Replacements in an antibody Fv against a PAS fold-3 protein

Target, a PAS fold-3 domain-containing protein from Alphaproteobacteria: MGEQLHAFGNGRDTDSLGFYSWSVPENLVFGDDNVARFFKMEVQRLRQGLPIEAILDRIHVDDRPRIAQAIHTAIVQGGFYQETYRVLQPDTDALMVLASGRCFRDETGTPACWAGMIVADPLEQLEHQNALTFHCRSALEIAEQSGQRTVAGQLRTVLQVIQRWS

Starting Fv, with heavy chain (HC) and light chain (LC) each numbered sequentially: VH: EVQLVESGAEVKKPGSSVKVSCKASGYDFLLLVLHWVRQAPGQGLEWMGGILLLSDTAYYAQKFQGRVTITADESTSTAYMELSSLRSEDTAVYYCARPPTDPLDNKDVWGQGTTVTVSS VL: QSALTQPASVSGSLGQSVTISCTGTSSDIGLGMYLSWYQQHPGKAPNLMIYESNRAFGVSNRFSGSKSGNTASLTISGLQAEDEADYYCSSTKKTQEWVFGGGTKLTVL

The two are predicted to dock like this:
């Protein structure tokens, strides 16, 4: 009998995961409805294809040079692309995402397509899957309900330490 | 903010080539898409091609395919357009330009234009 | 390959309105394309007037743009002598192609 602390339910939350592709020769980015939602773009425009610069314009200005260099490097030198960055949101704080992808080349060695995915709010997703965090939060709830203020304080500190991974 | 400065005027003979430069400043070079547009005397605007710096991918209008080469040098923030097998009808002003990409900015940027005269 | 079609010329009297049309295919003007209007006086580089439906920075509210289906329109109200120029529509087709119309000469009578 396998023990399953929690099903991979949050990792199966499709609202936090989006898929995208980029036809590099044609400069057309396509994405699913979740990518459109993360970047606050019209779904129909994204289904027809958008230039990469329209996507980059949604990235926080302080992150753009790093992301541009990372994408360019992955195209010209190859390799796996993975970066976190802030996506601008109207009237709210920026959305942190983890974007990943790889450039595929055609038979002549020319960049052809890029395939990847984007995870919204990756820190929250990581925390939810962390068994240590889960049990510490459960213990904190118990300590608060039983009036154990000193224990609750220590558990809050532990949770802050767990969340501050480097 | 973005500025585009082109190389100086050129006089060329038929059959030769010309290479016009466009130096960009005031913006991250890799984030630019730069285009080349020409205008013959008394004629309209004619797109020749462009380059997406992020992917180092050049795009050419069908009319110029095979005669134009667009390149860039990231280390000097400079794009180049080379037109070969020149004819008298290639006499024109050659612009590099960045069309608007941000509705909030509502600005395009054009180089000052490079006059190329093809005469025997 | 596609072209944007503009009338060769239009005219209007001082103080009146004029509309310049620009017709293309769905690949030139339809969804996924960014339409622009440029004004060009003799001897000068083109100057952006309209990007999509928005006036460029510093452009008079006498200039407005619209797009419906495969046709875009530039309307200039309250015509002034300095509005006499060449006007080009253009689109950024899938960002790798910048298409220009043939241009329209506006004469102010």
């Amino acid at each position: 009998m396998g023990e399953q602390l929690h099903a991979f339910g949050n990792g199966r939350d499709t609202d936090s995961l989006g898929f995208y592709s980029w036809s590099v020769p044609e400069n057309l980015v396509f994405g699913d409805d979740n990518v459109a939602r993360f970047f606050k773009m019209e779904v129909q425009r994204l289904r027809q294809g958008l230039p990469i610069e329209a996507i980059l314009d949604r990235i926080h200005v302080d992150d753009r040079p790093r992301i541009a260099q990372a994408i360019h490097t992955a195209i010209v030198q190859g390799g796996f692309y993975q970066e976190t960055y802030r996506v601008l949101q109207p009237d709210t704080d920026a959305l942190m995402v983890l974007a990943s992808g790889r450039c595929f080349r055609d038979e002549t060695g020319t960049p052809a397509c890029w395939a990847g995915m984007i995870v919204a709010d990756p820190l929250e997703q990581l925390e939810h899957q962390n068994a240590l965090t889960f049990h510490c939060r459960s213990a904190l709830e118990i300590a608060e309900q039983s009036g154990q203020r000193t224990v609750a304080g220590q558990l809050r500190t532990v949770l802050q330490v767990i969340q501050r991974w480097s | 903010e973005v500025q585009l400065v082109e190389s100086g005027a050129e006089v060329k003979k038929p059959g030769s080539s010309v290479k016009v430069s466009c130096k960009a400043s005031g913006y991250d070079f890799l984030l630019l898409v730069l285009h080349w547009v020409r205008q013959a005397p008394g004629q309209g605007l004619e797109w020749m091609g462009g380059i997406l710096l992020l992917s180092d991918t050049a795009y050419y209008a069908q009319k110029f395919q095979g005669r134009v080469t667009i390149t860039a040098d990231e280390s000097t923030s400079t794009a180049y357009m080379e037109l070969s097998s020149l004819r008298s009808e290639d006499t024109a002003v050659y612009y590099c330009a960045r069309p608007p990409t941000d509705p909030l900015d509502n600005k395009d940027v054009w180089g000052q234009g490079t006059t190329v005269t093809v005469s025997s | 390959q596609s072209a944007l079609t503009q009338p060769a010329s239009v005219s209007g009297s001082l103080g009146q309105s004029v509309t310049i049309s620009c017709t293309g295919t769905s690949s030139d003007i339809g969804l996924g394309m960014y339409l622009s209007w440029y004004q060009q006086h003799p001897g000068k580089a083109p100057n952006l007037m309209i990007y999509e439906s928005n006036r460029a920075f510093g452009v008079s509210n006498r200039f407005s743009g619209s797009k419906s289906g495969n046709t875009a329109s530039l309307t200039i109200s309250g015509l002034q002598a300095e509005d006499e120029a060449d006007y080009y529509c253009s689109s950024t087709k899938k960002t790798q192609e910048w298409v220009f119309g043939g241009g329209t000469k506006l004469t102010v009578l």

All structures and binding changes described here are computed predictions, not experimental observations.

1. The first mutant combines HC L54Y and LC G32L. In the starting design, which serves as the reference, HC L54 rests against target W22, I52, A68 and I71 and hydrogen bonds through its backbone to target H72, while the LC G32 backbone bonds to target Q48. The pair is expected to hurt badly and is dropped. No reliable pose emerges. Tyrosine may be too large for the leucine's hydrophobic site, but the loss of a flexible glycine could also matter.

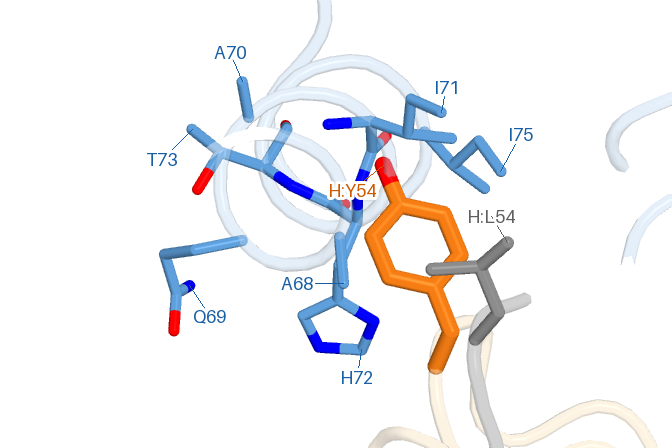
HC L54Y laid onto the reference pose near target A68, I71 and H72, with the old side chain gray, the new one orange and target residues blue. Each close-up shows one of several predicted models, with close polar atoms joined by dashes; the discussion ignores those that don't recur across predictions.

2. HC S55N and LC L31H replace a serine lying against target W22 and a leucine that grazes target Q48. Together they are expected to hurt greatly, so the reference stands. The mutant cannot be placed on the target with confidence, which leaves no contacts to explain the result.

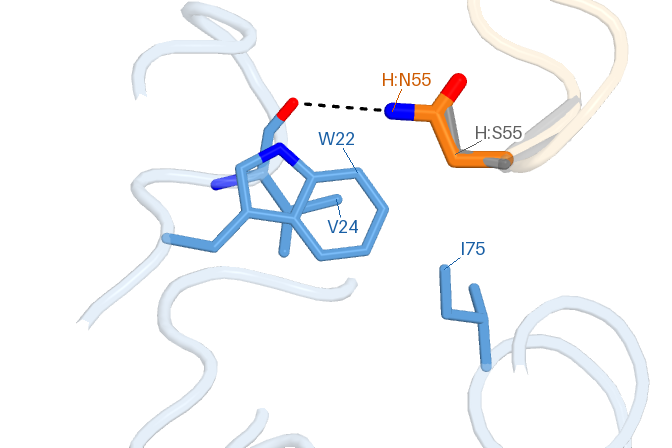
HC S55N with target W22, V24 and I75.

3. LC L31R and LC M33F alter residues that only brush target Q48 and R45, respectively. Binding is expected to stay about the same, and neither is kept. The arginine remains at the edge of target Q48, the phenylalanine finds no lasting partner, and LC T95 loses contact with target P51. These peripheral side chains probably contribute little.

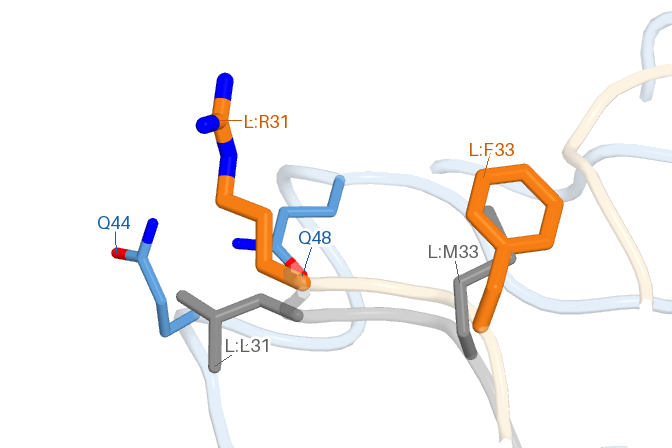
LC M33F and LC L31R with target Q44 and Q48.

4. HC V33S changes a valine in marginal contact with target E53. This replacement is expected to help, and the mutant becomes the reference. The serine sits against E53 and hydrogen bonds to it. HC L52 also reaches E53 and LC K94 bonds to the target Q48 backbone, while LC T95 lets go of target N27 and P51. A small hydroxyl likely suits this spot because it offers the carboxylate a hydrogen bond donor, which the valine side chain lacks.

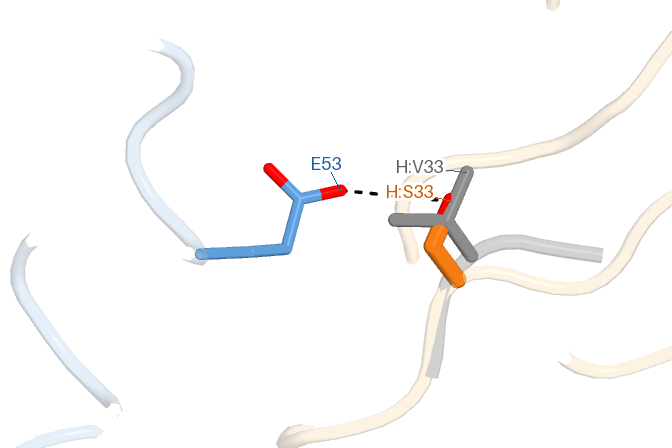
HC V33S beside target E53.

5. LC Y34L removes an aromatic ring that leans on target P51. It is expected neither to help nor to hurt, and the tyrosine stays. The leucine has no persistent contact with the target, which suggests that the ring's packing is dispensable.

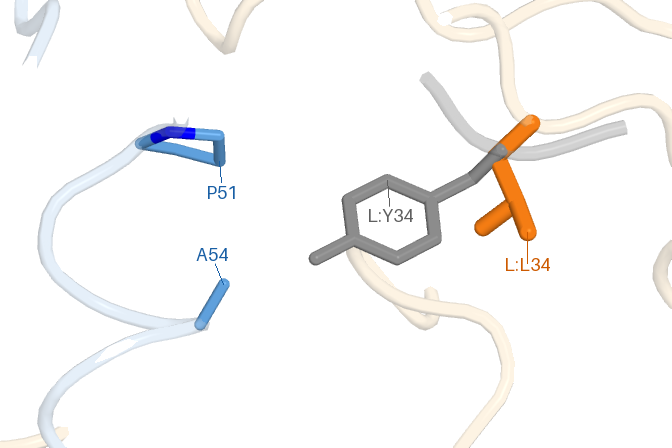
LC Y34L with target P51 and A54.

6. HC D102H comes with LC G32Y. In the reference, the aspartate just reaches target D57 and the glycine skims target R45. The combination is expected to help, and both replacements are carried forward. The histidine lies against target E53, A54 and D57 and hydrogen bonds to D57. The tyrosine makes no stable contact, and the bond from LC K94 to target Q48 disappears. Trading a negative charge for a donor beside two acidic residues is the plausible benefit, although this mutant does not isolate it.

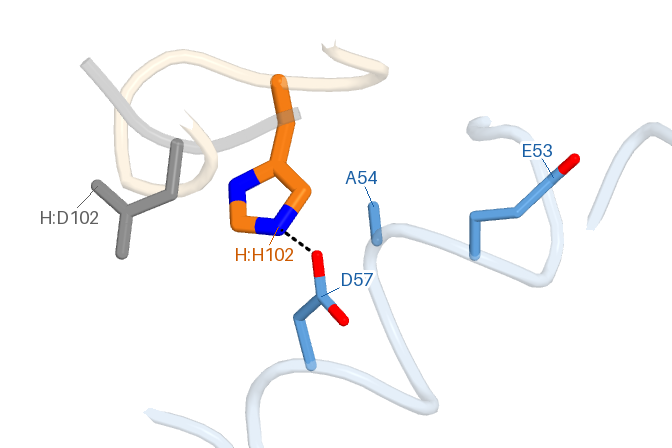
HC D102H with target E53, A54 and D57, the old binder laid onto the new pose.

7. HC L30N replaces a leucine that covers target A68, Q69 and H72. The change is expected to hurt severely and is discarded. No dependable pose is found. Asparagine is near leucine in size but polar, so this face of the target helix probably needs a hydrophobic partner.

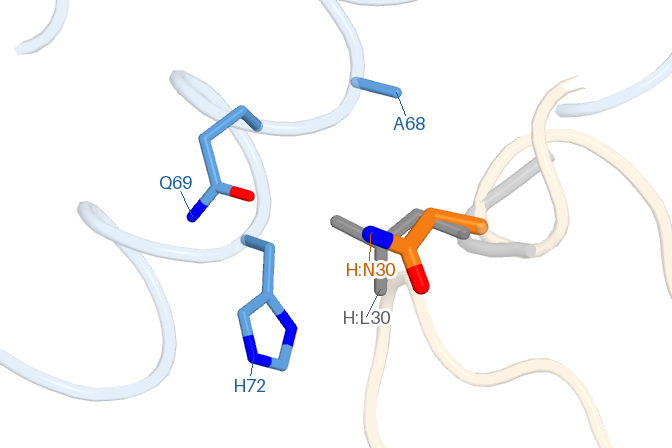
HC L30N with target A68, Q69 and H72.

8. This mutant carries HC L31P and HC Y59R. The leucine contacts target L56, R64 and A68, while the tyrosine rests on target P25 and hydrogen bonds to the backbone of target V24 and P25. Expected to hurt a great deal, the pair is left behind. Proline retains only A68, arginine retains only the bond to P25, and the HC L53 backbone loses its bond to target H72. Proline may distort the loop, though the missing tyrosine ring is another possible cause.

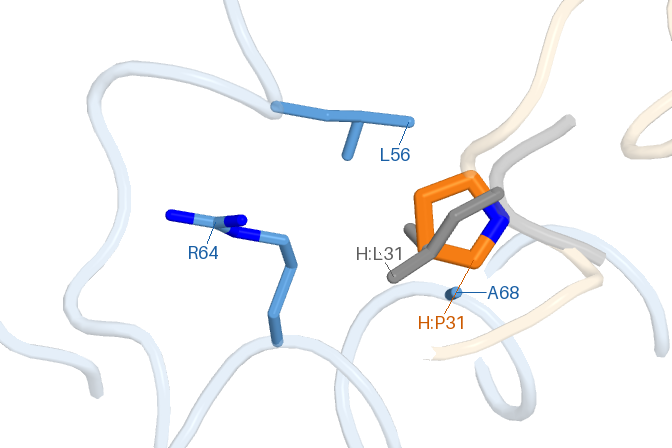
HC L31P with target L56, R64 and A68.

9. HC S55Y and HC D56N change neighbours, the serine against target W22 and an aspartate at the fringe of target H72. They are expected to hurt heavily, and the reference is unchanged. The tyrosine leaves W22 for target V24, I75 and P111, and HC Y27 gains hydrogen bonds to target D57 and R64. However, HC L30 slips off target Q69, and the bonds from HC L53 to target H72 and from HC H102 to target D57 break. The bulky ring may make room for itself at the expense of more useful interactions.

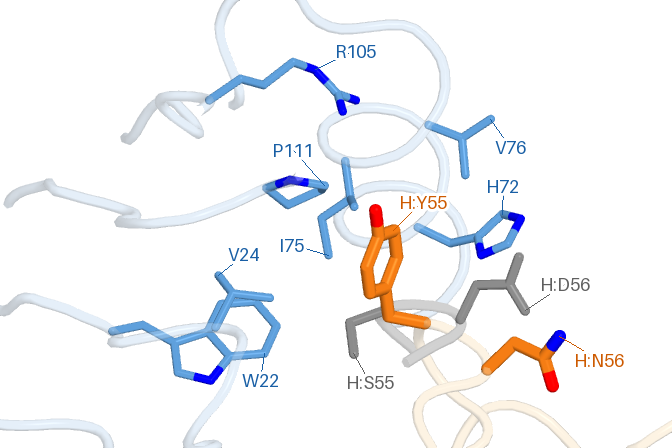
HC S55Y and HC D56N with target W22, V24, H72, I75 and P111.

10. HC L52N is paired with LC M33I. The leucine is seated against target N27 and I52, whereas the methionine has no regular partner. These replacements are expected to hurt strongly and are not retained. The asparagine gives up that packing for a hydrogen bond to target E53, the isoleucine backbone bonds to target R45, and HC L54 adds packing against target H72. The new bonds probably fail to repay the lost hydrophobic contact, though the two replacements are not separated.

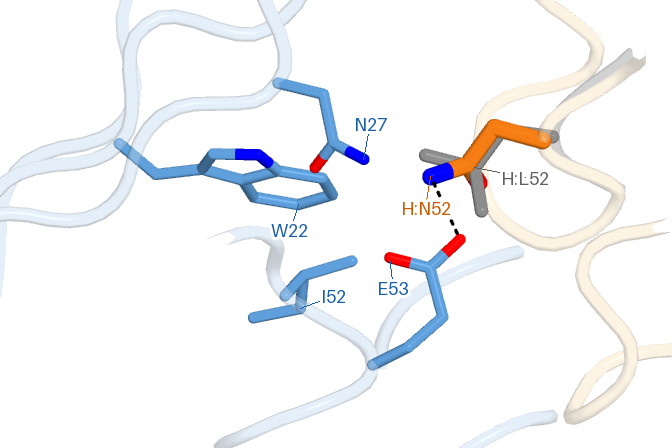
HC L52N with target W22, N27, I52 and E53.

11. HC S55T adds a methyl group to the serine beside target W22, and HC H102D restores aspartate where histidine engages target E53, A54 and D57. The result is expected to hurt binding, so serine and histidine remain. Threonine touches target V24 and I75 as well as W22, but HC L53 loses its backbone bond to target H72, and the aspartate hardly reaches D57. This fits repulsion from the acidic patch, with crowding at HC 55 as a possible added cost.

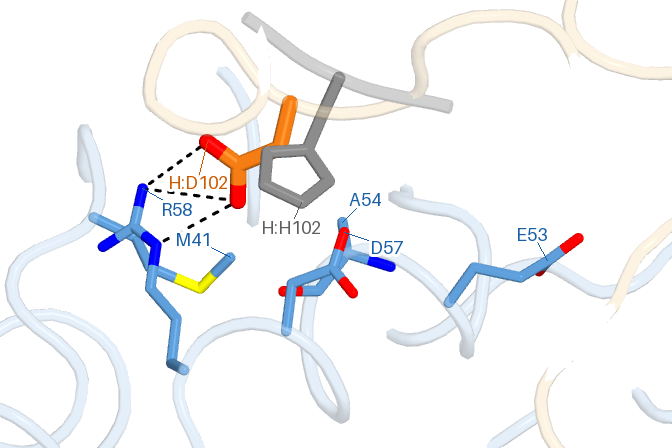
HC H102D with target E53, A54 and D57.

12. HC L54W and HC Y59N replace the leucine nestled among target W22, I52, A68 and I71 and the tyrosine bonded to the backbone of target V24 and P25. This pairing is expected to hurt sharply and is dropped. Its binding pose is uncertain. Both mutants with an aromatic at HC 54 lose a defined pose, which hints at a size limit, but each carries another replacement. Here asparagine may also be too short to reach the target backbone.

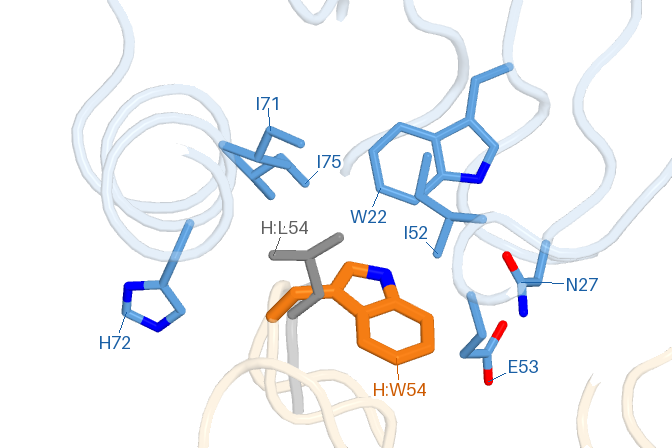
HC L54W with target W22, I52, I71 and H72.

13. HC L31S and HC L104E make two leucines polar. The first touches target L56, R64 and A68, and the second grazes target R58. Together they are expected to help, and both enter the reference. The glutamate forms a salt bridge with target R45. The serine keeps only faint contacts, while HC Y27 settles against target R64 and hydrogen bonds to it and to target D57. The gain could come from the charge pair, from room opened for HC Y27, or from both.

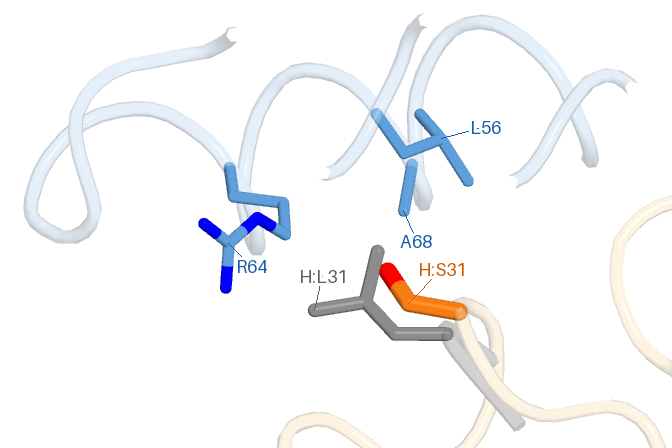
HC L31S with target L56, R64 and A68.

14. HC E104Y replaces the glutamate paired with target R45. Little change in binding is expected, and glutamate is retained. The tyrosine lies on target M41 and bonds to the target E42 backbone. HC L54 and HC P103 pick up target L56 and L50, respectively, while HC T101 leaves target E53. The salt bridge appears replaceable, perhaps because the new contacts offset its loss.

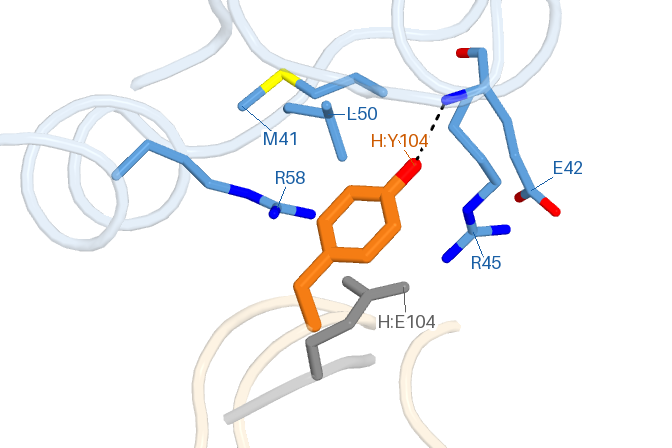
HC E104Y with target M41, E42, R45 and L50.

15. HC P103E and LC Q96N change a proline resting on target R45 and a glutamine lightly touching target E26 and N27. The two are expected to hurt and are set aside. The pose shifts, with the glutamate forming a salt bridge to target R64 and the asparagine only brushing E26. HC L52, L54 and H102 gain contacts, but HC Y27 loses its hold on target D57 and R64. The glutamate may compete with that tyrosine for R64, and removing proline may loosen the loop.

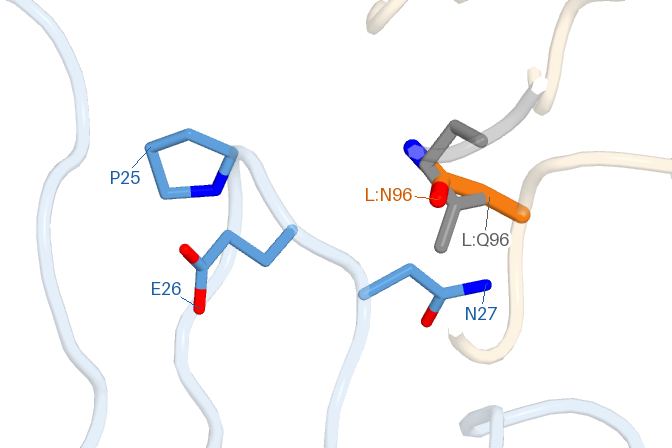
LC Q96N with target P25, E26 and N27.

16. HC D28V and HC T101Y replace an aspartate against target R64 and P65 and a threonine against target E53. The reference holds, as this mutant is expected to hurt binding. Both new side chains keep the same partners, and salt bridges appear from HC R98 to target D57 and from HC E104 to target R58. HC S33 gains packing against E53 as HC H102 loses it. These contacts do not clearly explain the decline.

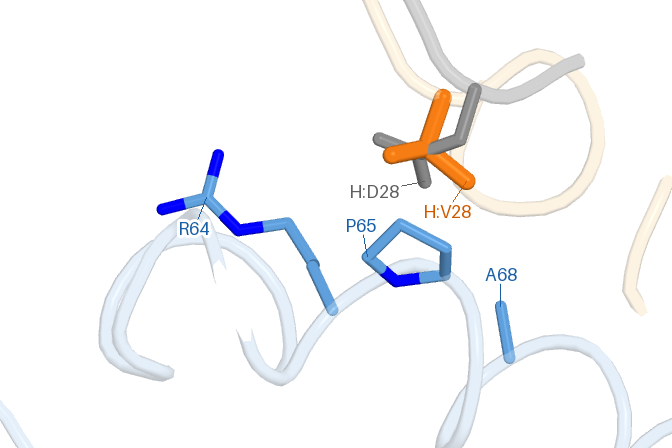
HC D28V with target R64, P65 and A68.

17. HC S55I and HC K107H replace the serine next to target W22 and a lysine in a salt bridge with target D57. They are expected to hurt, and neither is adopted. Isoleucine spreads over target W22, V24 and I75, while histidine scarcely reaches D57. Among other rearrangements, HC L52 moves from target N27 and I52 to target E53, which HC H102 no longer contacts. The lost charge pair and crowding around HC 55 are both plausible causes.

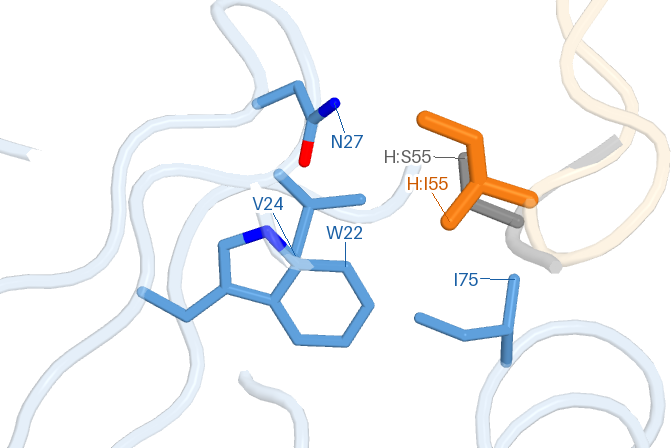
HC S55I with target W22, V24, N27 and I75.

The best design is mutant 13, which carries HC L31S, HC V33S, HC D102H, HC L104E and LC G32Y. Together these replacements are expected to help greatly relative to the start, and the interface is modelled with confidence.

Final Fv: VH: EVQLVESGAEVKKPGSSVKVSCKASGYDFLSLSLHWVRQAPGQGLEWMGGILLLSDTAYYAQKFQGRVTITADESTSTAYMELSSLRSEDTAVYYCARPPTHPEDNKDVWGQGTTVTVSS VL: QSALTQPASVSGSLGQSVTISCTGTSSDIGLYMYLSWYQQHPGKAPNLMIYESNRAFGVSNRFSGSKSGNTASLTISGLQAEDEADYYCSSTKKTQEWVFGGGTKLTVL

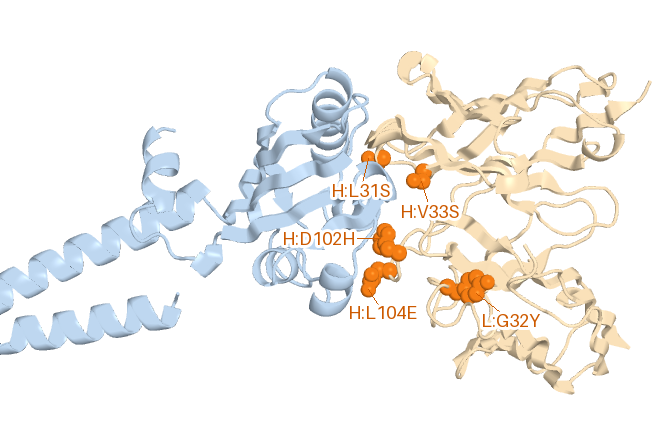
The whole final complex, with the target pale blue, the binder pale orange and side chains that differ from the start as orange spheres.

The predictions favor an interface carried by the heavy chain, with leucine-sized hydrophobic side chains at its centre. HC L30 covers target A68, Q69 and H72, HC L52 meets target N27 and I52, and HC L54 fits among target W22, I52, A68 and I71. Of these, only HC L30 is tested alone. The backbones of HC L53 and L54 bond to target H72, a small serine suits HC 55, and HC Y59 holds target P25.

Around target E53 and D57, the predictions favor hydrogen bond donors and positive charge: serine at HC 33, the one gain traced to a single replacement, along with HC Y27, H102 and K107. Serine at HC 31 is compatible with HC Y27 lying on target R64. Near target R45, the favored arrangement is proline at HC 103 followed by either glutamate or tyrosine. The side chains at LC 31, 33 and 34 appear to matter little.

The changes to avoid, mostly inferred from paired replacements, are asparagine at HC 30 or 52, aromatics at HC 54, side chains larger than serine at HC 55, proline at HC 31, loss of HC Y59, and acidic residues at HC 102 or 103. Extra contacts are not predicted to pay when they displace the hydrophobic packing or the hydrogen bonds already in place.